User: The target is the bacterial bacillithiol system protein YtxJ: MVDITSVEQAEALISGAKERPLIVFKHSTRCPVSGRAAGEVEAFSRTPEAAGVTLARVLVVEDRPVSLWLAERLQTPHASPQALLVADGKVVWTASHFGVTADAMASALRGLAGKG
The starting design is an 89-residue minibinder: GEENLSEEEYEEAFRRFERIWFEAMVAIVRIMDEPDPEGAIRKMRRVFDEFEEQARDYIDKSEEMREMAREFFSTAAVGIAMLKARAAA

Co-folded model of the target and the binder:
């Protein structure tokens, strides 16, 4: 999993999402709700679907300017925890709070492949 | 208005608020796992009301504490909505 700590890095990952889908996980290390979501992201990382995706994380407290920039850049209101699926440079799926589950991420990727 | 605090006063207030906030968030996590969604909704409303009361004296002390409070309220509201959907299914 790639840790995003700069706007330049975030832009490069979004540009790369034209060829390989990107999941961005907005995480708060002090939040128990986000901690549960992080466990779901870890579980997702071990699924077959994860092999075809770039998985990245931004820490919403420590790297707040990058997190807020991502909300503007991807035209998706900020939430934490939040997962965004980026394909072809655009957000095609989001989930926040208790909607961030391994099953939801895997299902979103299968839905993307079915649109092919 | 946001209050101006010494560094020492801010650190003490933040420590107290962070404990209140953390315990409330843990409560939400536990409630979302309960098998009875109607009972869980009642518990969520109590946690919401208790946090609102406990946080009142902190949310004007800094933008950081105000943002953390907004995070709690948003999380609790999403949780209640999900529990209502489970109750209706």
């Amino acid at each position: 999993m790639v840790d995003i700590t700069s706007v330049e890095q975030a832009e490069a990952l979004i540009s790369g999402a034209k060829e390989r889908p990107l999941i961005v996980f907005k995480h708060s290390t002090r939040c128990p709700v986000s901690g549960r979501a992080a466990g779901e992201v870890e579980a997702f990382s071990r699924t077959p679907e994860a092999a075809g995706v770039t998985l990245a994380r931004v820490l919403v407290v420590e790297d707040r300017p990058v997190s807020l920039w991502l909300a503007e850049r991807l035209q998706t209101p900020h939430a934490s925890p939040q997962a965004l699926l980026v394909a072809d440079g655009k957000v095609v799926w989001t989930a926040s709070h208790f909607g961030v589950t391994a099953d939801a991420m895997a299902s979103a990727l299968r839905g993307l492949a079915g649109k092919g | 208005g946001e209050e101006n605090l010494s560094e020492e006063e801010y650190e003490e207030a933040f420590r107290r608020f962070e404990r209140i906030w953390f315990e409330a968030m843990v409560a939400i996590v536990r409630i979302m796992d309960e098998p009875d969604p109607e009972g869980a909704i009642r518990k969520m409303r109590r946690v919401f009301d208790e946090f609102e009361e406990q946080a009142r004296d902190y949310i004007d002390k800094s933008e950081e504490m105000r943002e953390m409070a907004r995070e709690f309220f948003s999380t609790a509201a999403v949780g209640i909505a999900m529990l209502k959907a489970r109750a209706a299914a």
How does it sit on the target?

Reply: It uses its first and third helices. On helix 1, W21, F22, M25, V26 and V29 cover the target's R30-to-V33 stretch, while I28 and M32 meet target F98. On helix 3, M68 rests against target R30, and T75, V78 and M82 line the target loop carrying H97 and F98. Binder D33, E64 and E67 form salt bridges with target R36, R30 and R64, respectively. All structures and outcomes here come from computational prediction, not measurement.

User: Any predicted binding penalty from F22Y with V26L?

Reply: None; it's a bonus, and both are carried forward. These helix 1 positions touch target P32 before and after, while binder D33 loses its bridge to R36. Larger side chains may cover the proline ring better, though neither substitution can be credited alone.

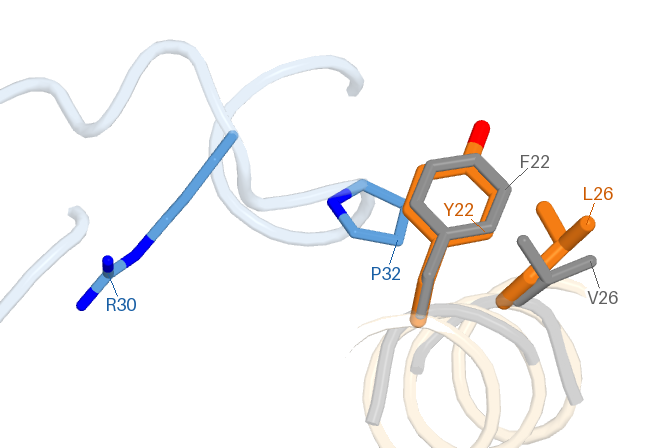
F22Y and V26L near target R30 and P32, with old side chains gray, new ones orange and target residues blue. These views use one predicted model apiece and draw its polar contacts as dashes; the text goes by what most predictions agree on, which may be fewer bonds.

User: If M25A were made, would binding suffer?

Reply: Yes, predicted binding would suffer. Methionine spans target P32 and V33, whereas alanine reaches only P32, and binder M68 leaves R30. Contacts gained elsewhere apparently cannot replace that hydrophobic bulk.

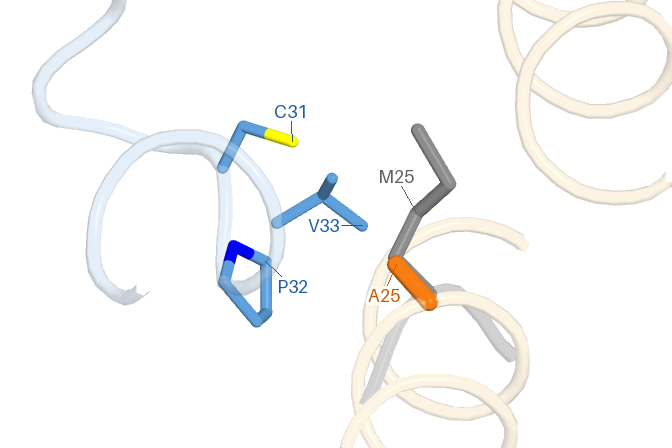
M25A beside target C31, P32 and V33.

User: Does G39E with V78E weaken or strengthen binding?

Reply: Neither; it's predicted to hold steady, so neither is kept. Position 39, on helix 2, has no stable target contact either way. E78 retains valine's contact with target H97 and adds hydrogen bonds to S96 and H97, without evident benefit.

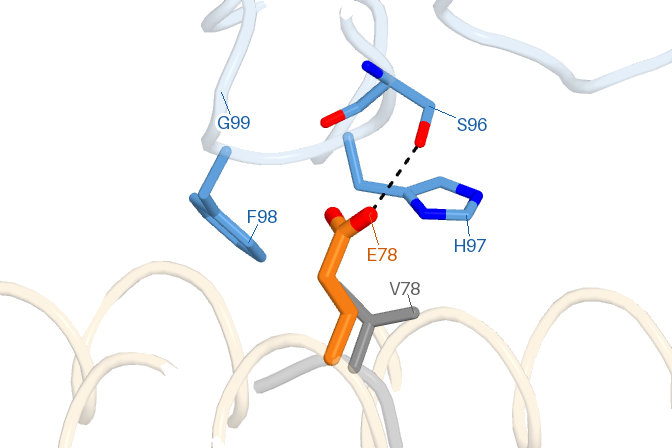
V78E beside target S96, H97, F98 and G99.

User: Does the R16E and E71D variant represent an improvement?

Reply: No, a predicted regression. Neither residue at 16 engages the target. E71, on helix 3, grazes target C31 and S80, but the shorter aspartate has no lasting contact. Binder M68 and T75 also lose R30 and H97, respectively. The blame cannot be divided between the substitutions.

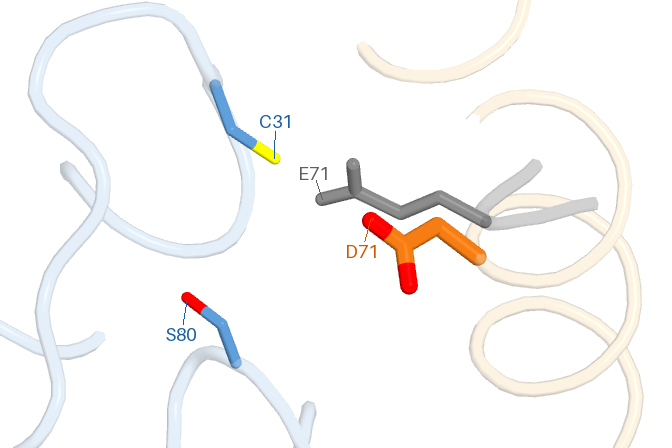
E71D near target C31 and S80.

User: Does a variant with V78E alone bind less or more avidly than the best design so far?

Reply: About equally avidly, by prediction, so V78 stays. Glutamate again hydrogen-bonds to target S96 and H97, and binder E71 gains bonds to H97 and the S80 backbone. The cost of stripping water from a charged group may cancel the gain.

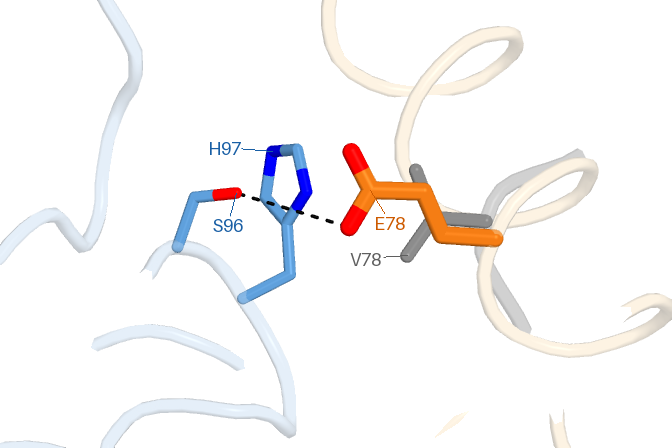
V78E with target S96 and H97.

User: Any binding penalty from M68I?

Reply: Yes, a large predicted penalty. Methionine lies against target R30; isoleucine loses that contact, and binder E64's bridge to R30 goes too. A shorter, branched side chain probably cannot follow the arginine as flexible methionine does.

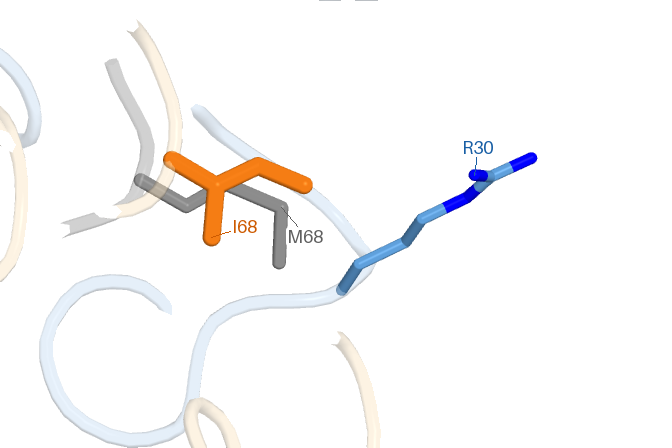
M68I near target R30.

User: If M25A and E71D were made together, would binding suffer?

Reply: Yes, it is expected to. A25 again loses target V33, and D71 only skims S80 and H97 where glutamate skimmed C31 and S80. Binder V29 and D33 gain contacts, but E64 and M68 both release R30. Since M25A is unfavorable alone, E71D's share is unclear.

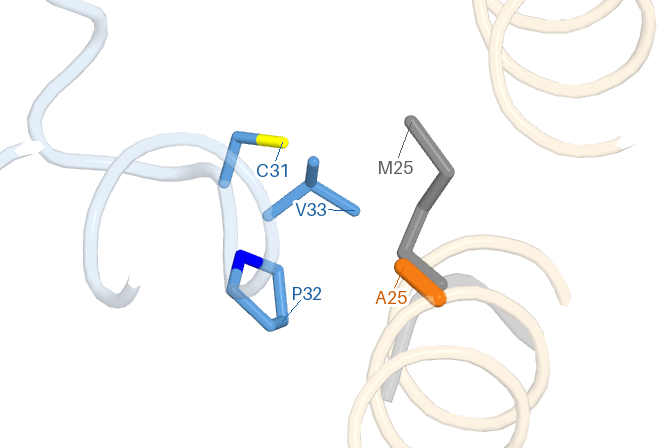
M25A with target C31, P32 and V33.

User: Does L26W with E64R weaken or strengthen binding?

Reply: It greatly weakens predicted binding. Tryptophan still touches target P32, but R64 on the binder replaces a salt bridge with a positive charge beside target R30. Binder M68 loses R30 as well, although E18 picks up a bridge to it. Repulsion is a plausible cause, but tryptophan's bulk may contribute.

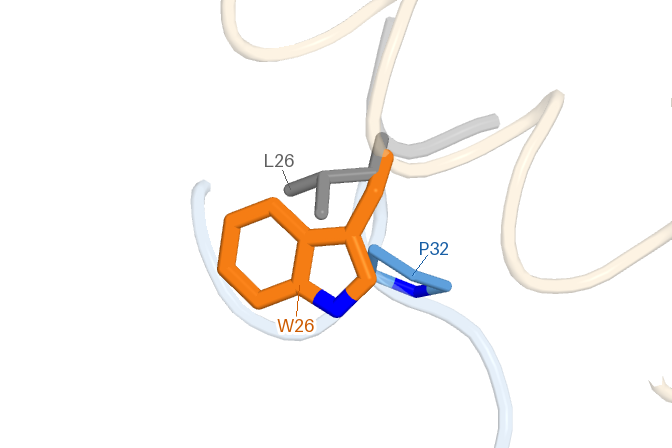
L26W beside target P32.

User: Is the M68Y and E71H variant an improvement?

Reply: No, a computed regression. Tyrosine trades methionine's packing against target R30 for a hydrogen bond, and binder E64's bridge disappears. H71 engages more than glutamate did, contacting target C31 and bonding to the S80 backbone. Those additions may be worth less than the original arrangement around R30.

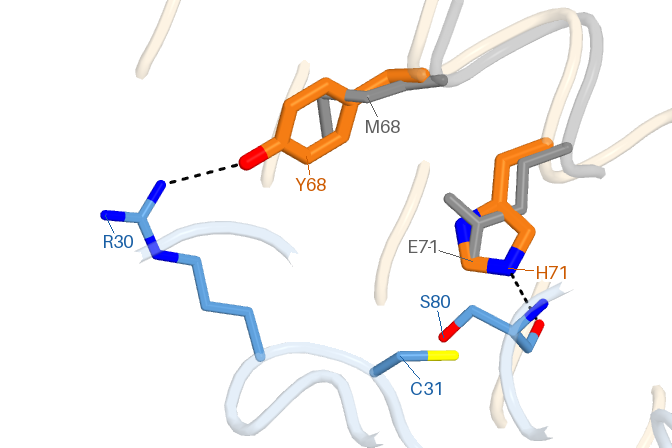
M68Y and E71H with target R30, C31 and S80.

User: Does the L26P variant bind less or more avidly than the best design so far?

Reply: Far less avidly, by prediction. Leucine sits against target P32, but with proline the binder cannot be placed reliably. Proline lacks the backbone hydrogen that helices use for bonding, so it probably distorts helix 1.

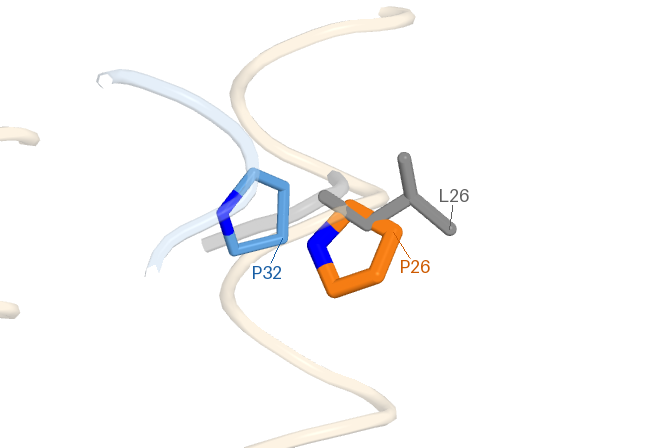
L26P near target P32.

User: Any binding penalty from L26R with I28R?

Reply: Yes, a severe one is predicted. The original side chains meet target P32 and F98, respectively, and the variant has no trustworthy docked structure. Two charges likely suit these nonpolar surfaces poorly, though either substitution could dominate.

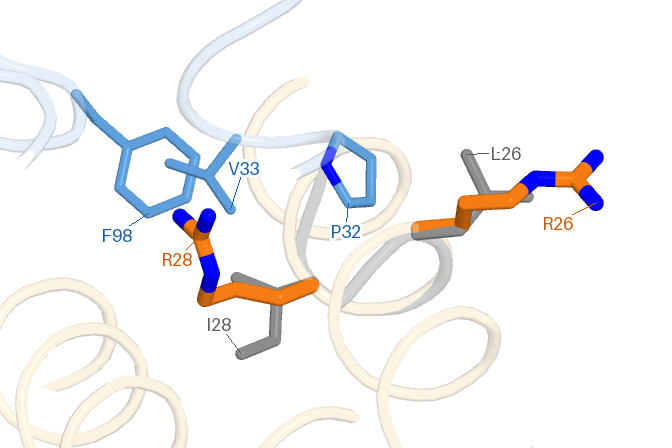
L26R and I28R laid onto the earlier design's pose, with target P32, V33 and F98.

User: If T75R were made, would binding suffer?

Reply: Yes, modelled binding would suffer badly. Threonine nestles among target V33, H97 and F98. Arginine is probably too large for that space, but the variant's placement is too uncertain to assign new contacts.

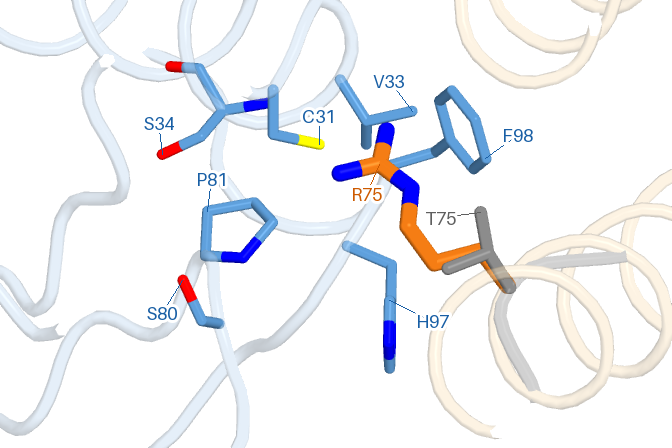
T75R laid onto the earlier design's pose, with target residues including V33, H97 and F98.

User: Does T75S weaken or strengthen binding?

Reply: It greatly strengthens predicted binding and joins F22Y and V26L in the best design so far. Serine keeps target V33 and H97, gives up F98 and adds a hydrogen bond to H97. Helix 1 gains too: M25 reaches target C31, I28 reaches V33, and V29 makes a backbone hydrogen bond with R36. Removing threonine's methyl group may let both helices settle closer.

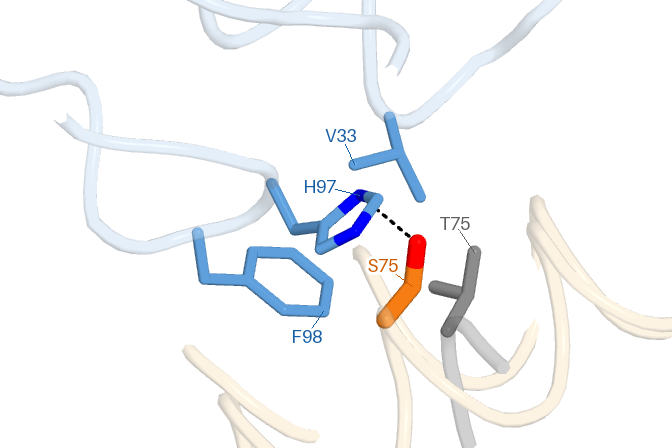
T75S among target V33, H97 and F98.

User: Does the K43A and S74G variant represent an improvement?

Reply: No; predicted binding is neither better nor worse, and the pair is dropped. Position 43, on helix 2, stays out of the interface. Glycine loses most of S74's contact with target H97, and binder M25 loses C31, suggesting these contacts are dispensable.

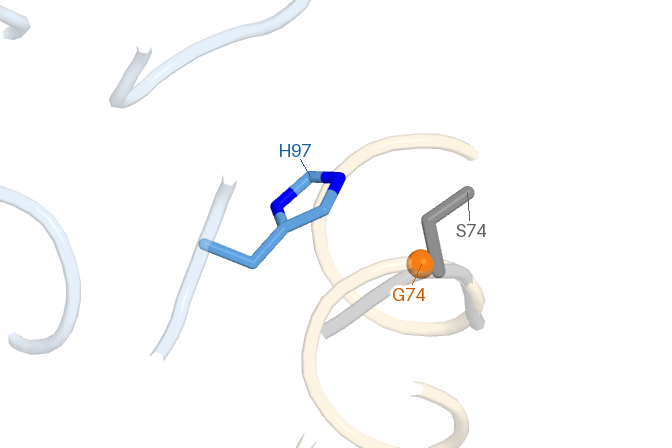
S74G beside target H97.

User: Does the M82L variant bind less or more avidly than the best design so far?

Reply: About equally avidly in the prediction, so M82 remains. Both side chains lie against target F98, whose ring seems to accept either hydrophobic partner.

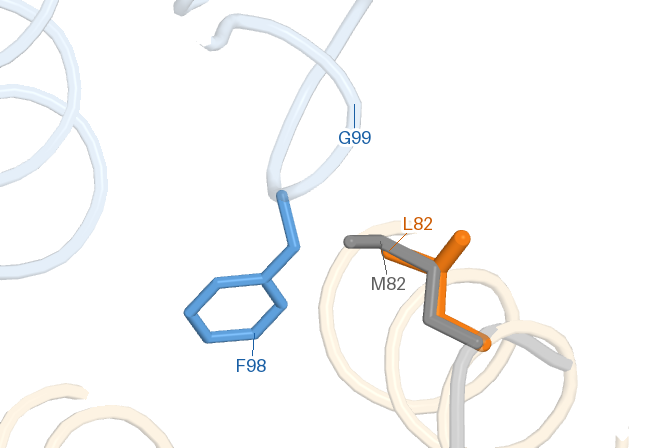
M82L near target F98 and G99.

User: Any binding penalty from E67D with V78E?

Reply: Yes, a predicted penalty. The shorter D67 hardly reaches target R64, losing the salt bridge. V78, which now touches target H97 and F98, gives way to a hydrogen bond with H97. Binder S74 loses its H97 contact, S75 its H97 bond, and M68 its R30 contact. Either substitution may be responsible.

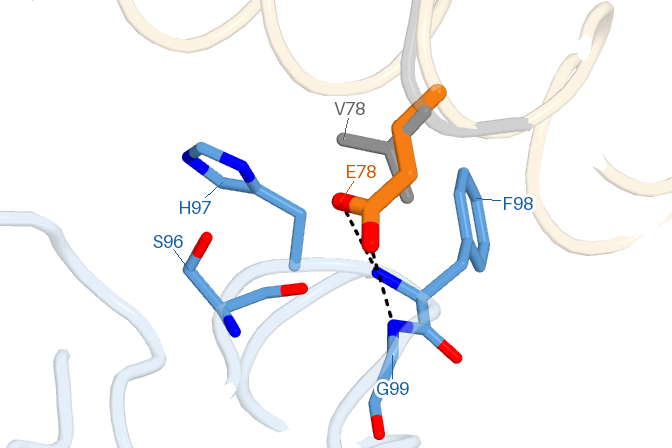
V78E alongside target S96, H97, F98 and G99.

User: If E71D and V78E were made, would binding suffer?

Reply: Yes, it is predicted to. D71 keeps the hydrogen bond that E71 now makes to target H97, and contacts S80. E78 bonds to H97 and the F98 backbone, but lacks valine's packing against F98. Meanwhile binder S75 loses its H97 bond, and E64 and M68 lose R30. The new polar contacts may displace better ones.

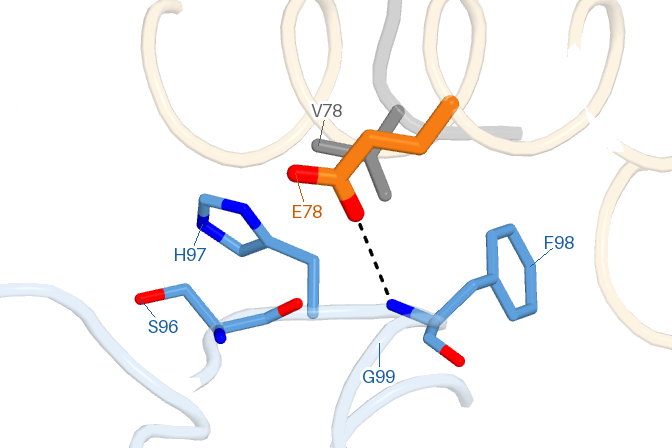
V78E with target S96, H97, F98 and G99.

User: Does E23D with D33G weaken or strengthen binding?

Reply: It sharply weakens computed binding. Position 23 has no lasting target contact either way. D33 bridges to target R36 in the best design so far; glycine cannot, and the helix 1 contacts gained with T75S vanish. An earlier variant improves despite losing this bridge, so glycine loosening the helix may matter too, and E23D cannot be excluded.

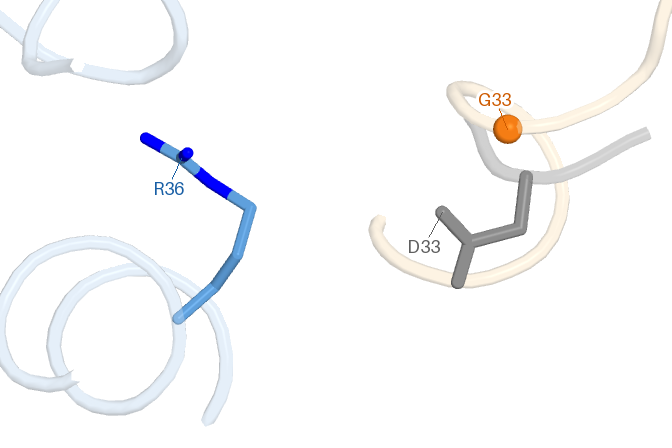
D33G near target R36.

User: Is the F14Y and E71D variant an improvement?

Reply: No; expected binding is about unchanged, and neither is kept. Both aromatic residues at 14 merely brush target R30. D71 loses glutamate's hydrogen bond to target H97, and binder M68 leaves R30. The contacts don't explain why these losses are tolerated here.

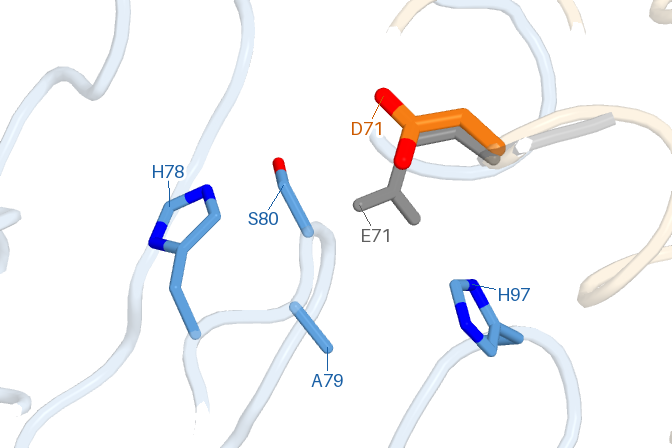
E71D near target H78, A79, S80 and H97.

User: Which design is best overall?

Reply: The one carrying F22Y, V26L and T75S, with a confidently modelled interface and far better predicted binding than the start: GEENLSEEEYEEAFRRFERIWYEAMLAIVRIMDEPDPEGAIRKMRRVFDEFEEQARDYIDKSEEMREMAREFFSSAAVGIAMLKARAAA

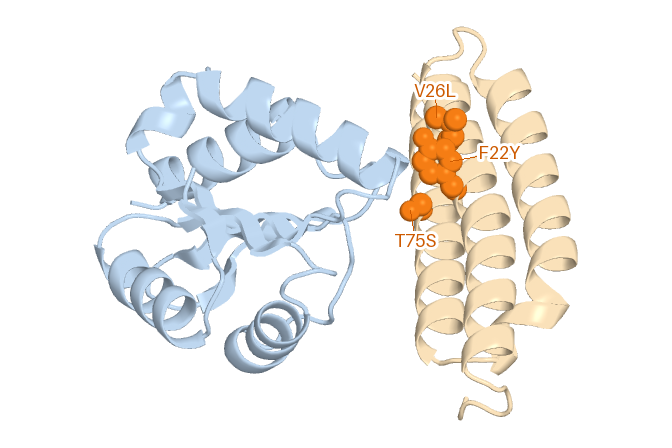
The final complex, with the target pale blue, the binder pale orange, and the F22Y, V26L and T75S side chains as orange spheres.

User: What does this target want from a binder?

Reply: The predictions favor a largely hydrophobic helix face over target P32, V33 and F98, supplied by binder Y22, M25, L26, I28 and V29. On helix 3, they favor small, polar serine at 75 against target H97, the clearest single gain, and methionine or leucine at 82 against F98. They also favor flexible M68 and acidic E64 at target R30 and, less certainly, D33 and E67 facing target R36 and R64.

They disfavor alanine at 25, proline at 26, isoleucine at 68 and arginine at 75. Paired substitutions also caution against arginines at 26, 28 and 64, glycine at 33 and tyrosine at 68. Extra hydrogen bonds alone are not enough: no variant with glutamate at 78 improves predicted binding.